Uroporphyrinogen-III synthase is the enzyme that closes a linear tetrapyrrole into the ring precursor of heme. The site considered here is made largely of loops, with flanking helices and strands, and mixes arginines with acidic and hydrophobic patches.

Target sequence: MLLLNTRPIERAQALTQILEHDQIDVIELPLLELKAMPYSAELAALYQQLLHAQVIVVVSPTAVDVGMRYLQASQIELSALNQVQWIAVGQATARSLQRYGITATVPDIENSEGMLQLPVLQHLHLQHVAFWRGRGGRQFMMDALQQRGVNILNFVLYQRQCPAQTMTQFQQLSPRLLTMTQPIFVCISSEASWLNWVKLCQNTPEILSKCQYLTLGQRLTQLLLQQQIPAVQQLESLDPESIRNFLLKQKGTA

Starting minibinder, 64 residues: MSANLNRFFRFLRREYGYSPAFLRQELSPEAFAMLAANLSGGIRYKDDDFEDLYYDLMEKFPFI

The two are predicted to dock like this:
């Protein structure tokens, strides 16, 4: 039997190690990553305007990492932002900023007004606020500040996608998957992972129908069944121990 | 409110700073329905599963 470990690369190792310890074939084939947006002319122009920002709002650890990498690529010294007030959305983001020597305000977001009530956002002369964020839809905070006449510098720094390397790996793996007589198991822990797997299989629909899917919860299970997938196994957990125990049980019944 | 929804809200407060009151105010009925469907009783969710759900939520129902 073969398990395709579809967890993002940074979260894949625990499952791979437990299965390798029990001599179960496993291949890491991540279906999701947070990928930096290309350093575009639009981003370069935003970095030049960043020198006028009074506040930078950072929404995630990934936004810290990509934001700082592109700050360096724009040849802007972090010291040029000494007067900037940093707001971190959540403690994980604040910890990431601390690694760069930045102490950020971490709001306790009690309601839609809570973040706007921060003293730093109540200054009469607030003119330029930067948001370091991922790709997404309309945002309440940016809209509220714009209605107050604040210029928003909207840094879309990353998006969630299927890794490009996974497409190459899948093409190299496809001849083996097509010819295998042993069961192939695929972990599906999110709808986005499922959609990326379907897209990956679009030119080899036999692989899609041949695999057995380990789904987390009833909603994902029904999503797959509604798409006529013949072998779907709902699990109560997709942690490494639960997957291992399931696979060992299947091996014992074969 | 189910035990797994409470655990997910605690995860969101810990990792992203969202209070339960904020989430109840900003999440639409459709977003709550998505969370209820994905957070079935008897399922043992881990932080990695909650993080995947968070990104699915933000792609469909962004509020930051």
């Amino acid at each position: 039997m073969l398990l395709l470990n579809t967890r993002p690369i940074e979260r894949a190792q625990a499952l791979t190690q437990i299965l390798e310890h029990d001599q179960i074939d496993v291949i890491e084939l991540p279906l999701l990553e947070l990928k930096a947006m290309p350093y575009s002319a639009e981003l370069a122009a935003l970095y030049q305007q960043l020198l006028h920002a009074q506040v930078i709002v950072v929404v995630s650890p990934t936004a810290v990492d990509v934001g700082m990498r592109y700050l360096q690529a724009s040849q802007i010294e972090l010291s040029a932002l000494n007067q900037v007030q940093w707001i971190a959305v959540g403690q994980a983001t604040a910890r990431s900023l601390q690694r760069y020597g930045i102490t950020a305000t971490v709001p306790d977001i009690e309601n839609s007004e809570g973040m706007l009530q921060l003293p730093v956002l109540q200054h009469l002369h607030l003119q330029h606020v930067a948001f370091w964020r991922g790709r997404g839809g309309r945002q309440f905070m940016m809209d509220a500040l714009q209605q107050r006449g604040v210029n928003i510098l909207n840094f879309v720094l990353y998006q969630r996608q299927c890794p490009a390397q996974t497409m190459t790996q899948f093409q190299q793996l496809s001849p083996r998957l097509l010819t295998m007589t042993q069961p192939i198991f695929v972990c599906i822990s999110s709808e986005a992972s499922w959609l990326n797997w379907v897209k990956l299989c679009q030119n080899t629909p036999e692989i899609l129908s041949k695999c057995q899917y380990l789904t987390l919860g009833q909603r994902l299970t029904q999503l797959l069944l509604q798409q006529q997938i013949p072998a779907v196994q709902q699990l109560e957990s997709l942690d490494p121990e639960s997957i291992r125990n399931f696979l060992l049980k299947q091996k014992g019944t074969a | 409110m189910s035990a797994n929804l409470n655990r997910f809200f605690r995860f969101l407060r810990r990792e992203y700073g969202y209070s339960p009151a904020f989430l109840r105010q900003e999440l639409s009925p459709e977003a709550f329905a998505m969370l209820a469907a994905n957070l079935s009783g008897g399922i043992r969710y881990k932080d990695d599963d909650f993080e995947d759900l968070y990104y699915d939520l933000m792609e469909k129902f962004p509020f930051i």

The binder's helix 4 faces target R7, R11 and R160, and the loop before it lies along target L216 and E236. Every structure and binding effect described here comes from computation, and none has been measured.

## Step 1: Position 62

The mutation is P to H at position 62, where a binder loop proline rests against target G137. In this variant, predicted recognition of the target is about equal to that of the incumbent, the best design so far, which remains the starting sequence. H62 makes a backbone hydrogen bond with target R138, and binder N38 meets target R219, apparently an even trade.

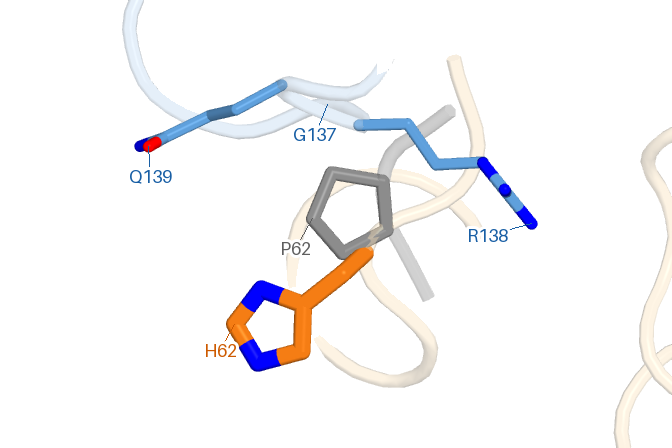
P to H at position 62, with the old side chain gray, the new one orange, and target G137, R138 and Q139 blue. These views use one predicted model apiece and draw its polar contacts as dashes; a bond that most other predictions lack is treated as absent in the text.

## Step 2: Position 56

D to N at position 56 alters a helix 4 aspartate that forms a salt bridge with target R160 and a hydrogen bond to the target's E191 backbone. Computed affinity stands below that of the incumbent, and D56 stays. The variant cannot be placed reliably. Since asparagine preserves the shape, the lost charge is the likely cause.

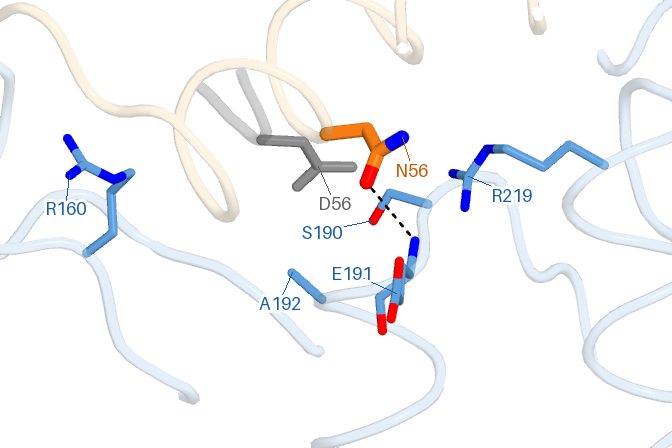
D to N at position 56, near target R160, E191 and R219.

## Step 3: Position 56

D to M at position 56 replaces the same partner of target R160 with a flexible, nonpolar side chain. The prediction is a large impairment, and the mutation is dropped. No dependable binding mode emerges. Methionine presumably forfeits hydrogen bonding as well as charge.

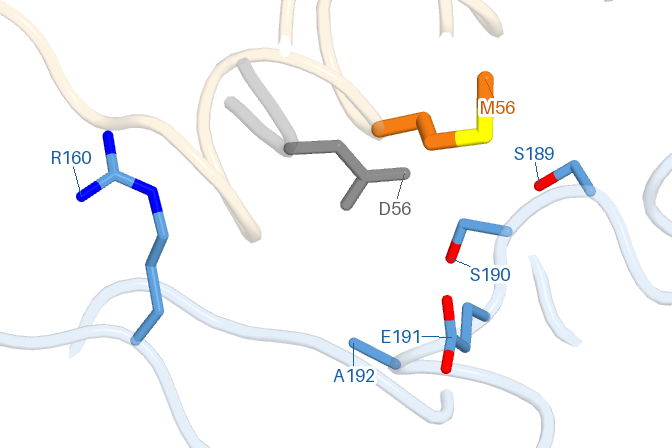
D to M at position 56, near target R160, S190 and E191.

## Step 4: Position 34

M to D at position 34 changes a helix 3 residue with no lasting target contact. Given this mutation, the model expects essentially unaltered binding, so M34 stays. D34 forms a salt bridge with target R219 and binder E51 meets target R11, while binder R44 loses its hydrogen bond to target S242. These effects may cancel.

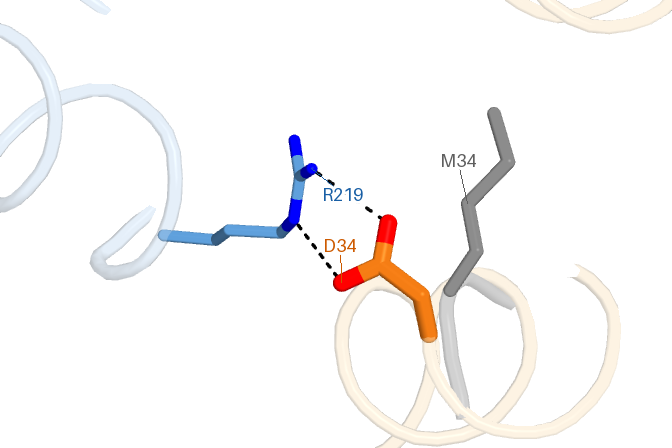
M to D at position 34, beside target R219.

## Step 5: Position 48

D to Q at position 48 changes a helix 4 residue that lies against target R11 and hydrogen-bonds to it through the backbone. Modelled binding moves neither up nor down appreciably, and the incumbent stands. Q48 touches target R7 and R11, and binder E51 gains a salt bridge with R11, perhaps making up for the missing charge.

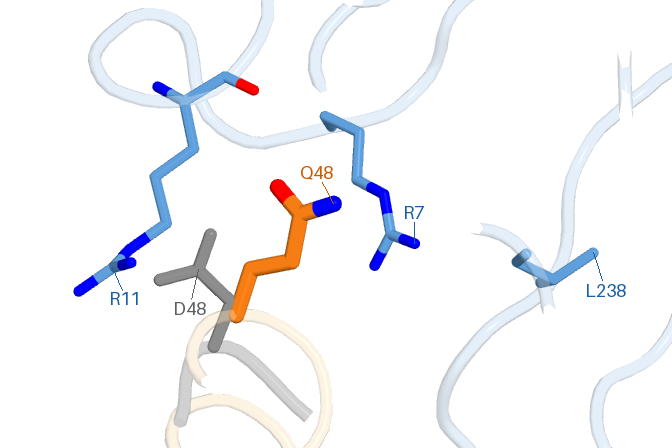
D to Q at position 48, near target R7, R11 and L238.

## Step 6: Positions 37 and 49

This step combines A to Y at position 37 with D to Y at position 49. In helix 3, A37 touches target R219; in helix 4, D49 pairs with target R7 and contacts target L216. With both applied, predicted binding is greatly reduced, and neither is kept. The binder's placement becomes uncertain. Crowding or the lost salt bridge could be responsible, but neither mutation is tested alone.

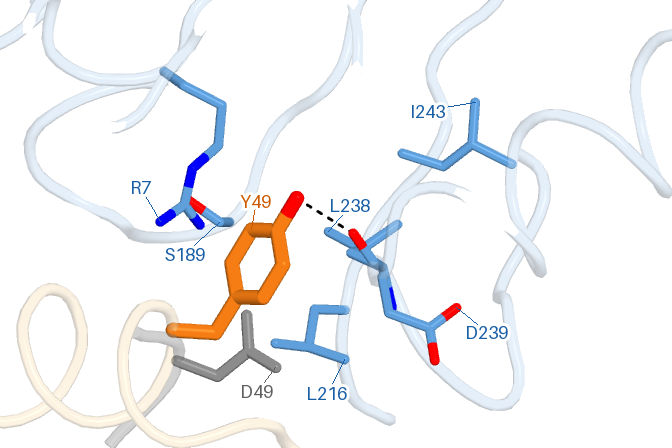
D to Y at position 49, near target R7, L216 and D239.

## Step 7: Position 52

D to Y at position 52 removes a helix 4 carboxylate that bridges target R7 and R11 and hydrogen-bonds to target S189. In this variant, predicted recognition is poorer than in the incumbent, so D52 stays. No trustworthy structure results, but a bulky neutral ring probably suits this basic patch less well than a small acid.

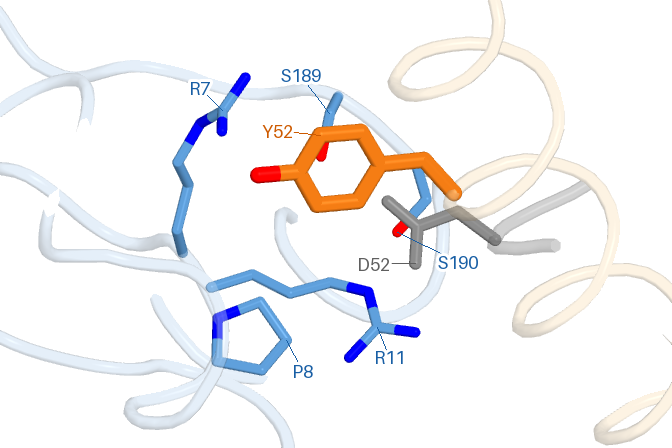
D to Y at position 52, near target R7, R11 and S189.

## Step 8: Position 56

D to L at position 56 puts a branched hydrocarbon where aspartate pairs with target R160. Computed affinity stands far below that of the incumbent, which is retained. The variant has no well-defined placement. Both leucine and methionine fare worse than asparagine, suggesting that polarity matters here in addition to charge.

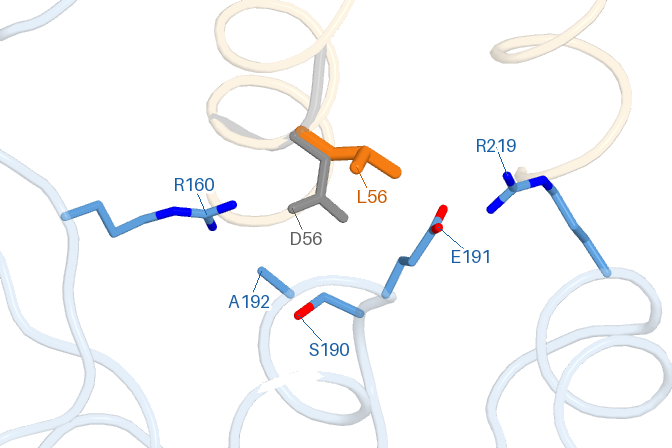
D to L at position 56, laid onto the earlier design's pose, near target R160, E191 and R219.

## Step 9: Position 45

Y to E at position 45 replaces a binder loop tyrosine that leans on target L216. The forecast is a probable impairment, and Y45 stays. The new contacts cannot be assigned with confidence, though a carboxylate is plausibly a poor substitute for a ring against leucine.

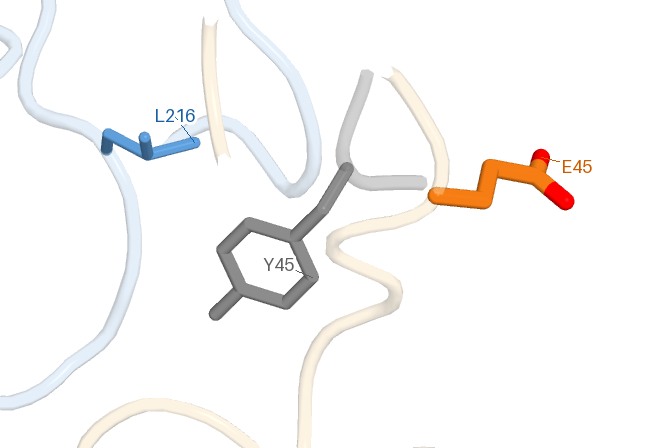
Y to E at position 45, beside target L216.

## Step 10: Position 48

D to N at position 48 swaps the aspartate beside target R11 for an amide of similar size. Given this mutation, the model expects sharply diminished binding, and D48 stays. No reliable complex is obtained. Charge loss alone cannot explain this, because glutamine is tolerated; side-chain length may matter.

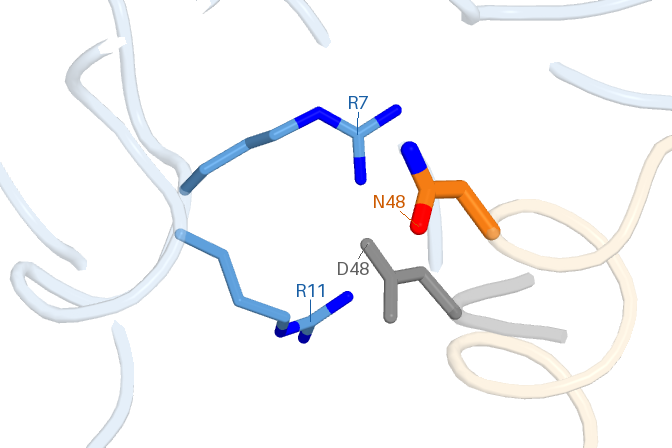
D to N at position 48, near target R7 and R11.

## Step 11: Position 19

S to A at position 19 trims a binder loop serine that only grazes target I109 and E110. Modelled binding moves upward, and this variant becomes the incumbent. A19 has no persistent target contact, while binder S40 gains a hydrogen bond to the backbone of target Q218. The local contacts do not explain the benefit, which may be indirect.

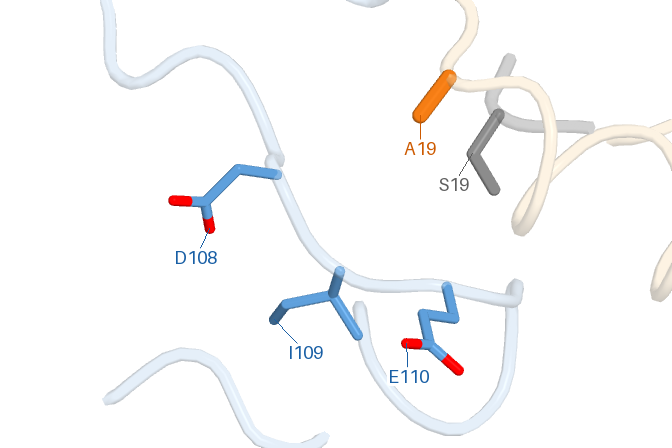
S to A at position 19, near target D108, I109 and E110.

## Step 12: Position 60

K to H at position 60 alters a helix 4 lysine that pairs with target E191 but also sits near the positive target R219. With it applied, predicted binding is reduced, so K60 stays. H60 holds no contact and the binder shifts. Its D49 gains hydrogen bonds to target S237 and L238, but its S40, I43 and R44 lose contacts with target Q218, L216 and E236, respectively. The lysine's salt bridge seems to outweigh the nearby repulsion.

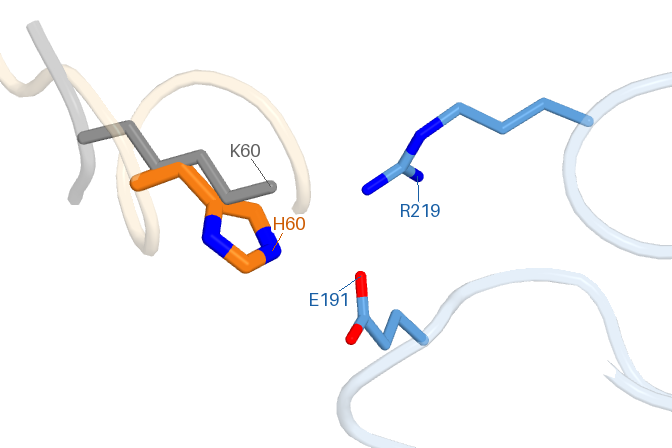
K to H at position 60, near target E191 and R219.

## Step 13: Position 26

E to A at position 26 shortens a helix 2 glutamate that hydrogen-bonds to target S112. Predicted recognition improves over the incumbent, and the mutation is carried forward alongside A19. A26 rests against target F140, and the backbone of binder I64 gains a hydrogen bond to target Q139. A methyl group probably suits the phenyl ring better than a carboxylate does.

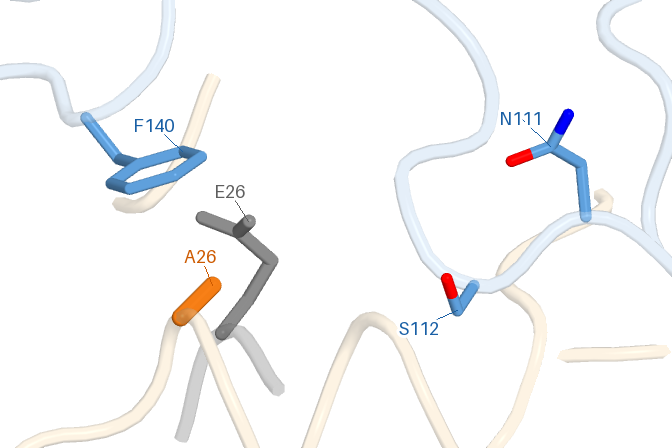
E to A at position 26, near target N111, S112 and F140.

## Step 14: Position 48

D to A at position 48 removes an aspartate whose contacts with target R11 now include a salt bridge. Computed affinity stands below that of the incumbent, and D48 stays. A48 still touches R11 but loses the polar interactions, and binder K46 loses a salt bridge with target D239. Alanine may be too short to make up for this as glutamine appears to.

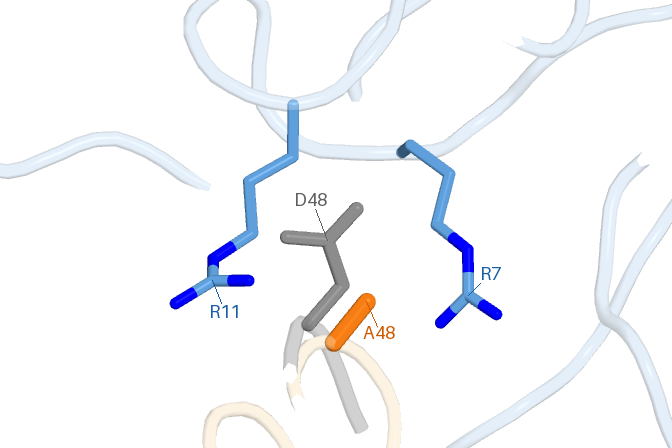
D to A at position 48, near target R7 and R11.

## Step 15: Positions 46 and 63

K to I at position 46 comes with F to E at position 63, both in binder loops. K46 lies against target D239 and forms a salt bridge with it, while F63 only brushes target Q139 and F140. The prediction is a large improvement, and both are kept.

I46 stays against D239, and E63 makes a backbone hydrogen bond with F140. In helix 1, binder R14, E15 and Y16 gain hydrogen bonds to target Q91, A92 and R138, respectively. Binder Y18, P62 and I64 give up their earlier interactions with target V89, G137 and Q139. Engaging helix 1 may account for the gain, but neither mutation can be credited separately.

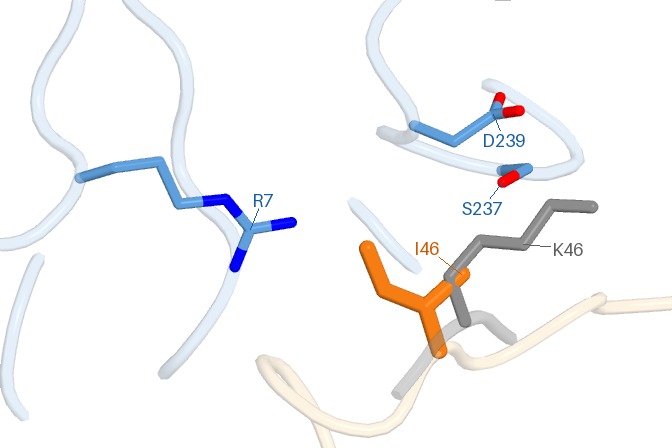
K to I at position 46, near target R7, S237 and D239.

## The resulting design and its interface

The best design overall carries A19, A26, I46 and E63. It is predicted to bind far better than the start, with a confidently modelled interface.

Final sequence: MSANLNRFFRFLRREYGYAPAFLRQALSPEAFAMLAANLSGGIRYIDDDFEDLYYDLMEKFPEI

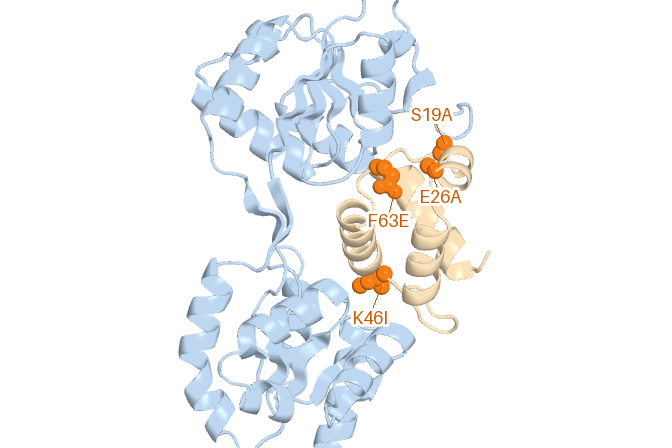
The whole final complex, with the target pale blue, the binder pale orange, and side chains that differ from the start as orange spheres.

The predictions favor an acidic face on binder helix 4: D48 and D52 against target R11, D49 against target R7, and D56 and E59 against target R160. They also favor lysine at position 60, opposite target E191. Nonpolar contact comes from binder I43 and Y45 on target L216, binder Y55 on target L34 and Y158, and binder F22 on target F140, although of these only Y45 is varied. Backbone hydrogen bonds from binder helix 1, R44, P62 and E63 extend the interface.

Elsewhere, the predictions favor alanine at positions 19 and 26, and I46 together with E63. They disfavor neutral and especially hydrophobic residues at 56, tyrosine at 52, paired tyrosines at 37 and 49, glutamate at 45 and histidine at 60. Position 48 accepts glutamine, but not asparagine or alanine. An added salt bridge, as at position 34, need not improve predicted binding, so the safer course is to preserve the charge pairs of helix 4 and vary the residues around that core.